# Designing a minibinder against HPF_05230

An arginine on a loop of HPF_05230, a UPF0311 protein from Pseudomonadota, offers a binder both a positive charge and a long side chain to lean on. Nearby, the target's strands carry a mix of hydrophobic and charged residues.

Target sequence: MTNRSPAPTAPPAPEARLAWEAQVDIGERQSLGQGPRGERFIVPILGGRFEGPRLRGTVLPGGADRQLLRADGVKELDALYELQTDDGAVITVRNRVLIDESATPGRYARSVLQLSAPAGPHDWLNRRVFVGTLHSLRPARAAVCIRVYELA

Starting binder: GRRRFRESDAHDPYDPGPEDYKTPEQRLAYYEYLREQVRRYETEEDARRYFEAKKARYARQTGKPAPPLFDPMDDEIRRIMEER

A model of the two together, with the target as the first chain:
Amino acid sequence: MTNRSPAPTAPPAPEARLAWEAQVDIGERQSLGQGPRGERFIVPILGGRFEGPRLRGTVLPGGADRQLLRADGVKELDALYELQTDDGAVITVRNRVLIDESATPGRYARSVLQLSAPAGPHDWLNRRVFVGTLHSLRPARAAVCIRVYELA
Amino acid sequence: GRRRFRESDAHDPYDPGPEDYKTPEQRLAYYEYLREQVRRYETEEDARRYFEAKKARYARQTGKPAPPLFDPMDDEIRRIMEER
Repeated sequence: MTNRSPAPTAPPAPEARLAWEAQVDIGERQSLGQGPRGERFIVPILGGRFEGPRLRGTVLPGGADRQLLRADGVKELDALYELQTDDGAVITVRNRVLIDESATPGRYARSVLQLSAPAGPHDWLNRRVFVGTLHSLRPARAAVCIRVYELA
Repeated sequence: GRRRFRESDAHDPYDPGPEDYKTPEQRLAYYEYLREQVRRYETEEDARRYFEAKKARYARQTGKPAPPLFDPMDDEIRRIMEER
């Protein structure tokens, strides 16, 4: 009869917990030309709002989404912008989205976010991992809906 | 200003997706959106290339051909261009 230590147990699967939903107003898409990895674009971020269980506020203008259209049709979005909470904190968001439109019956649009929050009531955002989804608000509004989830 | 068609016009990730085509009302809204977008093109040929690219995108995303609602667009594009 052999005694062995049990194998290490993997961590449980993380839960996806809604952090906020944002409606992000977007400007006109501009091509930056064909490069070695595909055609690049920039889209200005013009404003918007966000709301979640623990924080809410506005999307600040001045950010942009920089995009790559790969030769295989996959799209890579790299948005960088700021949120301002109702209590005045400014949070920097970097949202990198992978979009695979070859999926049927629909498309795959999922992202990883990096957040930087100032010291104070929102600084828990600096100590968690976030993922997101994207869907268009067109045609009703020149905007995109981003839902952000904490992996808890 | 007016524009020429570029193939990348069919690959805007902020365009509506399959979640925006589920109901007849959503499909009608998308058709009206396309009607507005064709006005941005310099020539009828560019507008038709844009529209055909969008029909192809719809088929890829849904696995189904564009609905019959889109059929009148051939004549409608001519009318839109003549209104300008």

This 84-residue minibinder meets the site with its first helix, the loop that follows, and parts of helices 2 and 3. Every structure and outcome here comes from a prediction model, and no binding was measured. Each variant is built on the current lead, the best design so far, and compared with it.

## The binder's loops

What does Tyr14Lys do? The binder's loop tyrosine rests against the target's Ile26, Val43, Leu77 and Val144, and hydrogen-bonds to Asp65 and, through the backbone, Ser136. The variant ranks far worse, and the model cannot place it reliably. A charged amine probably suits these hydrophobic surroundings poorly, even with an aspartate nearby.

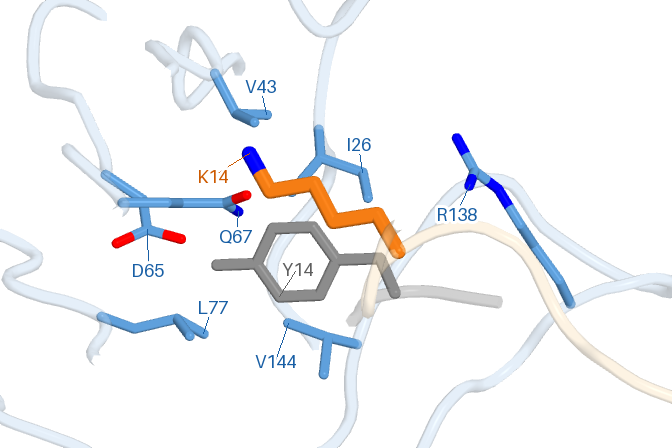
Tyr14Lys on the earlier pose near Ile26, Asp65 and Leu77, with the old side chain gray, the new one orange and target residues blue. Throughout, dashed lines are the polar contacts of just the one model drawn; the discussion ignores those that don't recur across predictions.

Does Met73Glu matter, at a loop position with no lasting target contact? Predicted binding is improved, and this becomes the current lead. The glutamate makes no lasting contact either. The binder's Arg57 is no longer close to the target's like-charged Lys75, but the contacts offer no firm explanation.

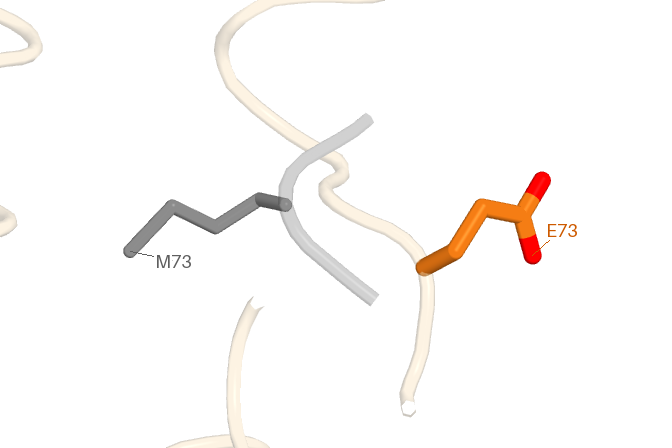
Met73Glu, with the old binder laid onto the new pose and no target residue near enough to draw.

What about Asp20Asn, where the loop aspartate only grazes the target's His135, Ser136 and Arg138? Predicted binding is essentially unchanged, so Asp20 stays. The asparagine hydrogen-bonds to the backbone of Ser136 and Arg138, while the binder's Pro18 leaves the target's Gly106. New hydrogen bonds need not bring a net gain.

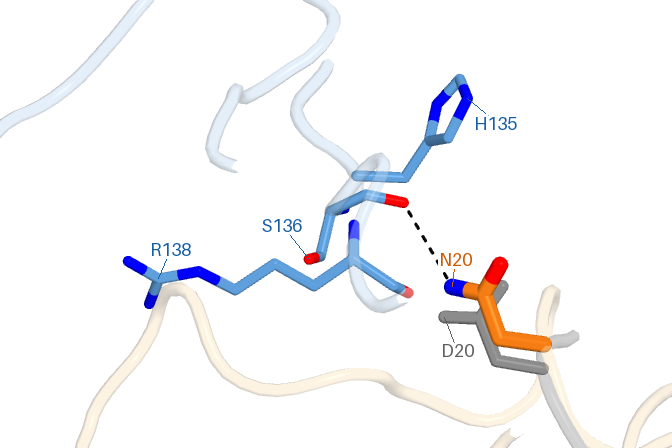
Asp20Asn beside the target's His135, Ser136 and Arg138.

## Helix 1 and its surroundings

How does Ser8Glu/Asp12Ala/Arg60Met fare? Ser8, in helix 1, lies against the target's Phe41 and hydrogen-bonds to Glu39 and, through the backbone, Arg29. Asp12 in the loop leans on Arg29, and Arg60 in helix 3 forms a salt bridge with the target's Glu101. The variant comes out far behind in the prediction, with no dependable binding arrangement. Glu8 might repel Glu39, and methionine cannot form a salt bridge, but the effects cannot be separated.

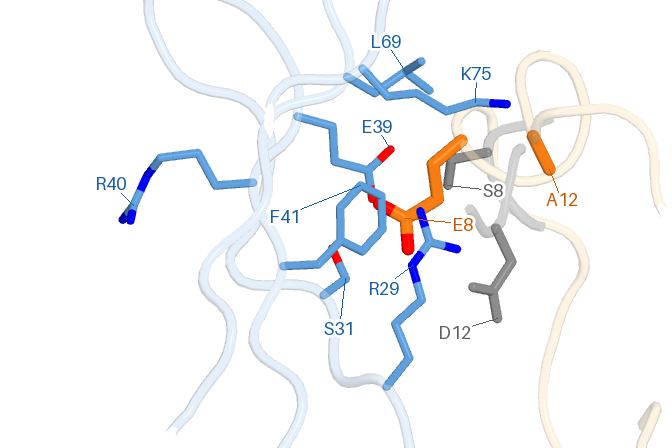
Ser8Glu and Asp12Ala on the earlier pose, near the target's Arg29, Glu39 and Phe41.

What happens with His11Glu/Arg57Lys/Glu82Arg? His11, in helix 1, touches the target's Leu69 and Lys75 and makes a backbone hydrogen bond with Arg29. Arg57, in helix 3, pairs with the target's Glu101 but sits near its positive Arg107, while Glu82 in helix 4 has no regular partner.

This variant ranks better and takes over as the current lead. Glu11 keeps the histidine's contacts and adds a salt bridge and a backbone hydrogen bond with Lys75, though it lies near the negative Glu101. Lys57 still pairs with Glu101, with Lys75 now its like-charged neighbor, and Arg82 stays out of the interface. The new charge pair at position 11 is a plausible source of the gain, although it is not tested alone.

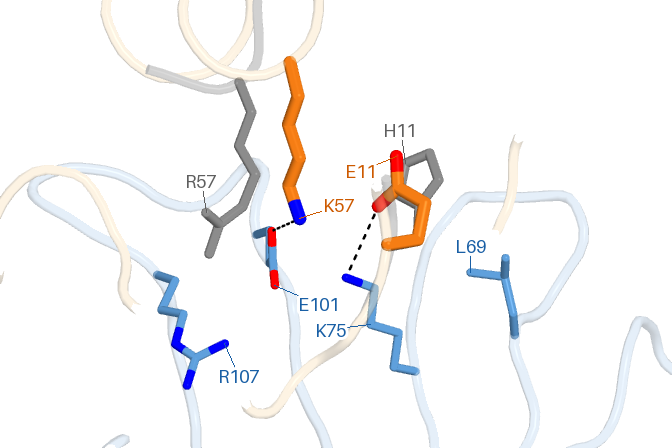
His11Glu and Arg57Lys among the target's Leu69, Lys75, Glu101 and Arg107.

Does Arg6Pro/Ala29Asn make a difference? The binder's Arg6, in a loop before helix 1, brushes the target's Ser31 and Glu39, and its Ala29 in helix 2 just reaches Pro139. Predicted binding is weaker. Pro6 loses its hold on the target and Asn29 remains marginal. The binder's Glu11 also loses its backbone bond with the target's Arg29, and Pro13 slips off Lys75, so a rigid proline may be shifting the segment that follows it.

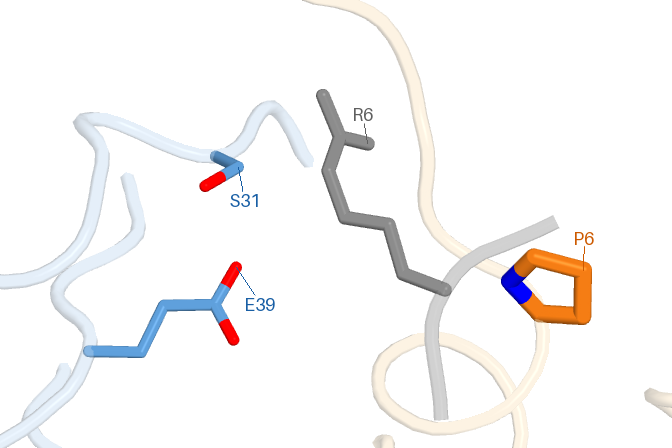
Arg6Pro near the target's Ser31 and Glu39.

## From helix 1 into the interface loop

What comes of Glu11Leu/Asp12Asn/Tyr14Phe? In the current lead, Glu11 and Asp12 form salt bridges with the target's Lys75 and Arg138, and Tyr14 hydrogen-bonds to Asp65. Predicted binding is much weaker. All of those links disappear, although Phe14 keeps the hydrophobic contacts and also reaches the target's Leu134. The extra packing apparently cannot make up for the lost polar interactions.

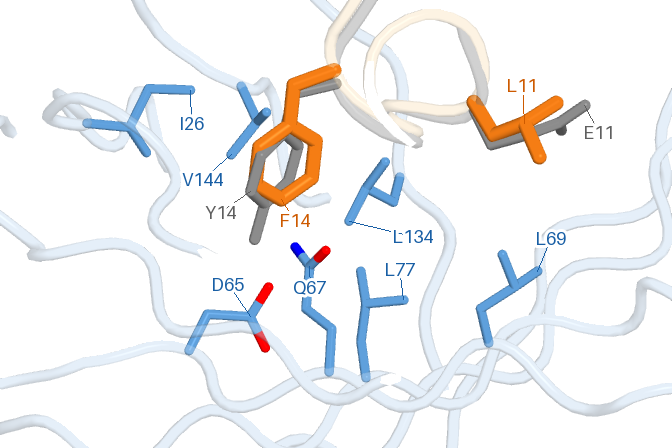
Tyr14Phe and Glu11Leu near the target's Ile26, Asp65, Leu69 and Leu134.

How about Arg6Leu/Pro13Tyr/Ala29Val? The binder's Arg6 and Ala29 only skim the target, whereas Pro13 nestles against Gln67, Lys75 and Leu77 and makes a backbone hydrogen bond with Arg107. The result ranks far worse. Leu6 stays peripheral, Val29 meets the target's Pro139 and Ala140, and Tyr13 extends to Ile99 and Leu134. However, the bond with Arg107 is gone, as are Glu11's backbone bonds. The bulky ring may pry this stretch out of position.

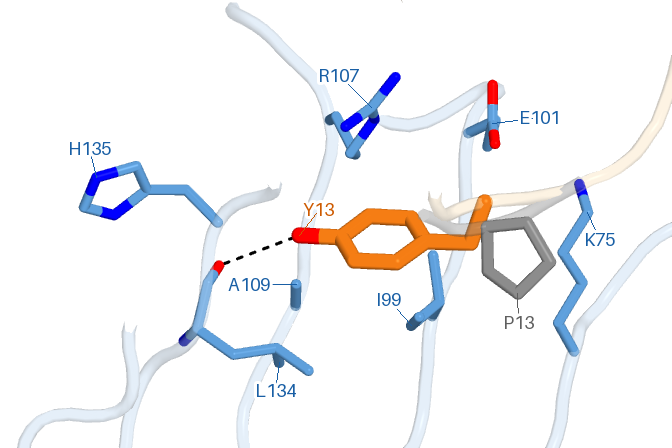
Pro13Tyr among the target's Lys75, Ile99, Arg107 and Leu134.

Where does Asp12Val/Pro13Arg/Tyr33Arg land? Asp12 pairs with the target's Arg138, and Pro13 sits against Lys75 and Leu77. Tyr33, in helix 2, hydrogen-bonds to Arg138 and lies against both it and Pro139. The prediction puts this variant far behind and finds no convincing complex. Removing an acid and adding arginines beside a positive surface probably causes repulsion, though no single substitution can be blamed.

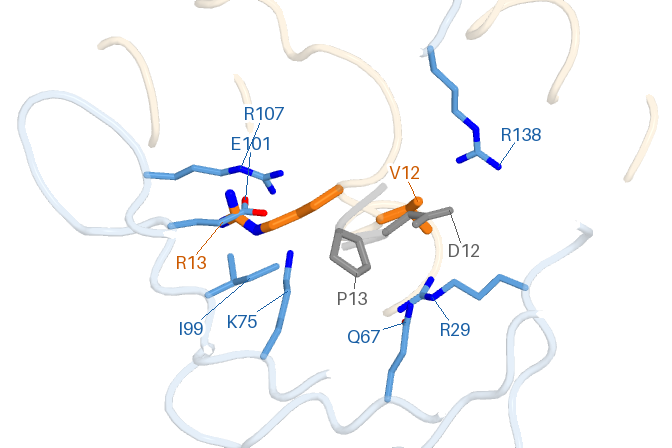
Pro13Arg and Asp12Val on the earlier pose, near the target's Arg29, Lys75, Arg107 and Arg138.

What is the effect of Tyr14Ala/Gln26Glu? Tyr14 occupies the target's hydrophobic patch around Ile26 and Val144 and bonds to Asp65, while Gln26 in helix 2 has no persistent contact. The variant comes out ahead in the prediction and becomes the current lead. Ala14 keeps only the backbone bond with the target's Ser136, which the binder's Pro16 now also touches, and Glu26 finds no partner. A small side chain may let the loop settle, or the added negative charge may help. The contacts do not decide between these ideas.

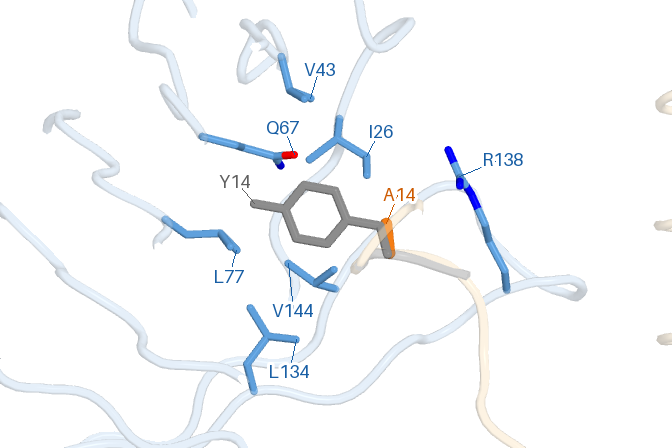
Tyr14Ala near the target's Ile26, Val43, Leu77 and Val144.

## The arginine-facing residues and helix 3

What does Asp12Asn do by itself? The binder's aspartate leans on the target's Arg29 and forms a salt bridge with Arg138. Predicted binding is reduced. Asparagine still touches Arg29, but the salt bridge is gone and the binder's Pro16 leaves Ser136. Since the side chains are nearly the same shape, the negative charge is probably what counts.

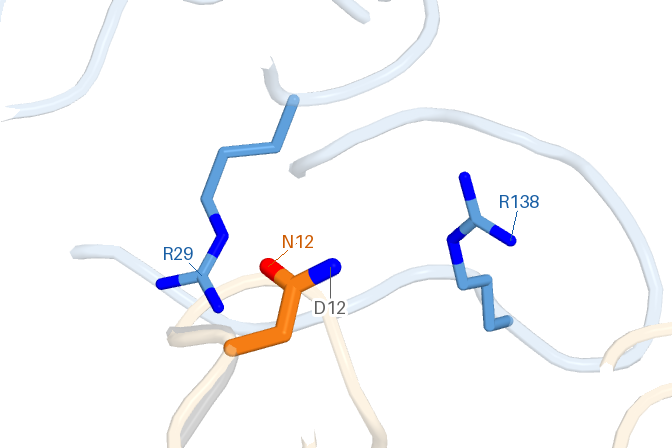
Asp12Asn with the target's Arg29 and Arg138.

And Arg6His/Asp12Gln? These replace the binder's light touch on the target's Ser31 and Glu39 and its acidic partner for Arg138. The variant ranks far worse, and its placement on the target is uncertain. Glutamine lacks the charge and is longer too, which may explain the steeper fall, though His6 could contribute.

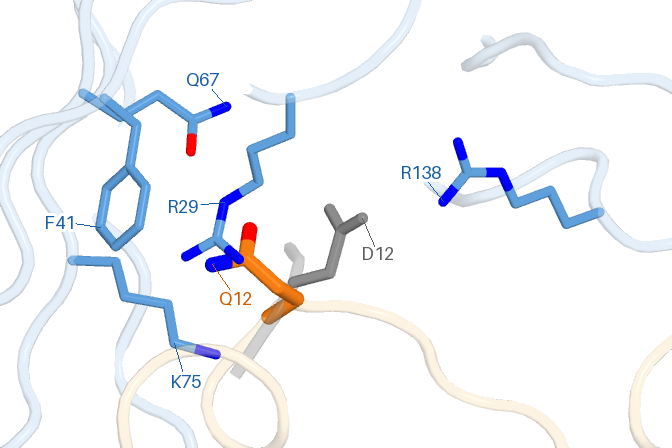
Asp12Gln on the earlier pose, near the target's Arg29, Phe41 and Arg138.

How does the binder respond to Asp9Trp/Lys57Tyr? Asp9 in helix 1 grazes the target's Arg29, and Lys57 pairs with Glu101 while lying near Lys75. Predicted binding is greatly reduced. Trp9 makes only glancing contacts, and Tyr57 trades the salt bridge for a hydrogen bond and packing with Glu101. The binder's Arg6 gains a salt bridge with the target's Glu39, but Glu11 loses its packing on Leu69 and Lys75, which suggests that helix 1 has shifted.

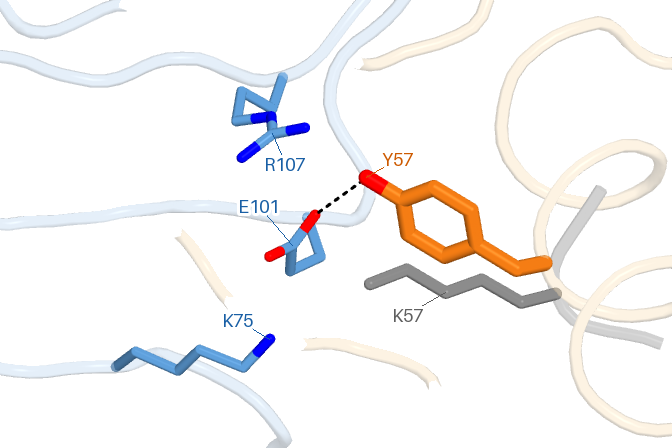
Lys57Tyr beside the target's Lys75, Glu101 and Arg107.

## Around the Ser136 contact

What follows from Ser8Glu/Ala14Phe/Ala29Glu? Ser8 contacts the target's Arg29, Glu39 and Phe41, Ala14 makes its backbone bond with Ser136, and the binder's Ala29 skims Pro139. The variant falls far behind in the prediction, without a trustworthy docked structure. Glu8 again may conflict with Glu39. Bulk at position 14 is a less obvious cause, since tyrosine fits there in earlier leads.

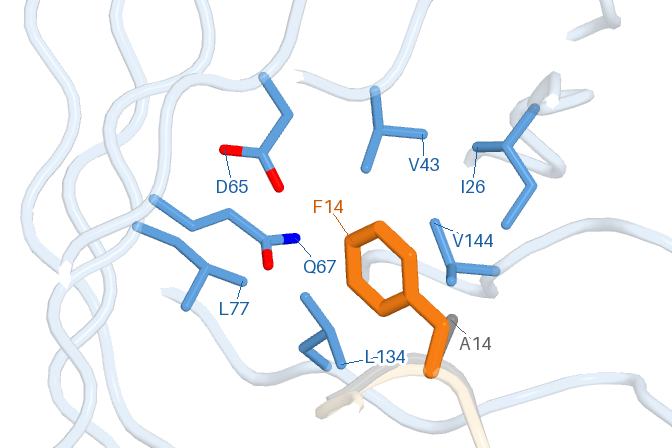
Ala14Phe near the target's Ile26, Asp65, Leu77 and Val144.

What about Ala14Gln/Asp15Asn? Alongside Ala14's bond with the target's Ser136, the binder's Asp15 forms a salt bridge with Arg138. Predicted binding is far weaker. Gln14 reaches the target's Ile26 and Val144 and hydrogen-bonds to Asp65, yet Asn15 hardly touches Arg138, and Asp12 loses its salt bridge there too. Leaving that arginine without its acidic partners likely outweighs the gains, including new salt bridges from the binder's Arg3 and Arg6.

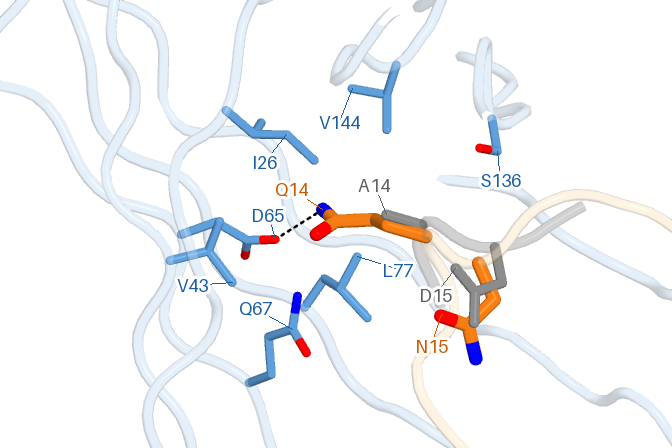
Ala14Gln and Asp15Asn near the target's Ile26, Asp65, Ser136 and Val144.

What does Ala14Lys do, where alanine offers only the backbone bond with the target's Ser136? It ranks far worse, and the model settles on no reliable fit. This repeats the result of replacing tyrosine with lysine, suggesting that the trouble is the positive charge, placed among hydrophobic residues and near the target's Arg29 and Arg138.

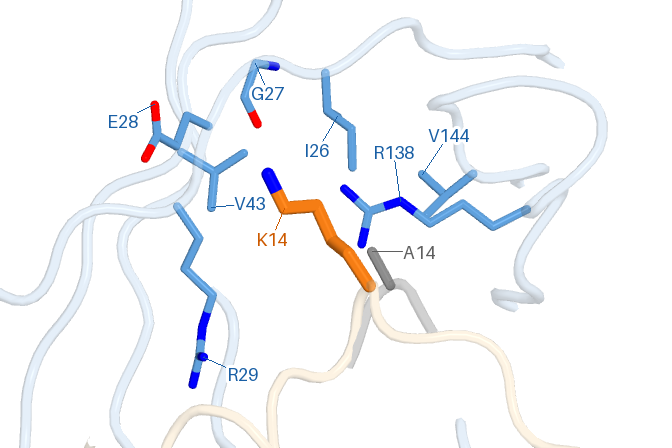
Ala14Lys on the earlier pose, near the target's Ile26, Arg29, Arg138 and Val144.

## What the target asks of a binder

The best design carries His11Glu/Tyr14Ala/Gln26Glu/Arg57Lys/Met73Glu/Glu82Arg. It ranks far better than the start, and its interface is predicted with confidence.

Final binder: GRRRFRESDAEDPADPGPEDYKTPEERLAYYEYLREQVRRYETEEDARRYFEAKKAKYARQTGKPAPPLFDPEDDEIRRIMRER

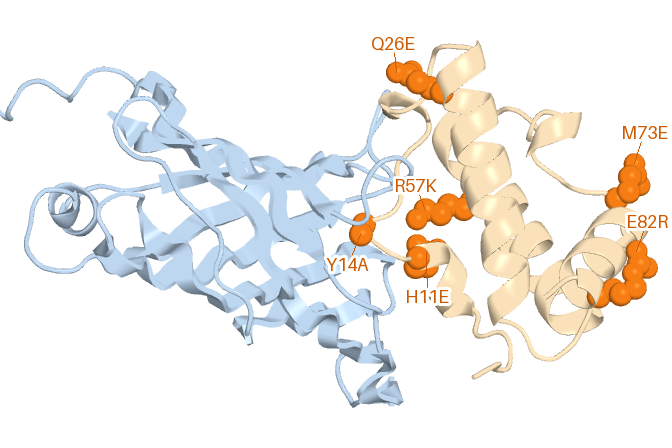
The final complex, with the target pale blue, the binder pale orange and side chains that differ from the start as orange spheres.

The predictions favor a compact, acidic stretch from binder positions 8 to 16. Asp12 and Asp15 pair with the target's Arg138, supported by Pro16 and Tyr33, and the evidence is most direct for the charge at position 12. Glu11 pairs with the target's Lys75. Small, polar Ser8 fits beside Glu39 and Phe41, and Pro13 sits against Gln67 and Leu77. Position 14 makes a backbone bond with Ser136 and needs no more than alanine. On helix 3, positive Lys57 and polar Gln61 engage the target's Glu101.

The predictions argue against lysine at position 14 and against neutralizing Asp12. With less certainty, since these substitutions come in combinations, they also disfavor glutamate at position 8, bulky residues at 13, and losing the charge at 11, 15 or 57. In these models, extra packing does not rescue a variant that gives up its central salt bridges or backbone hydrogen bonds.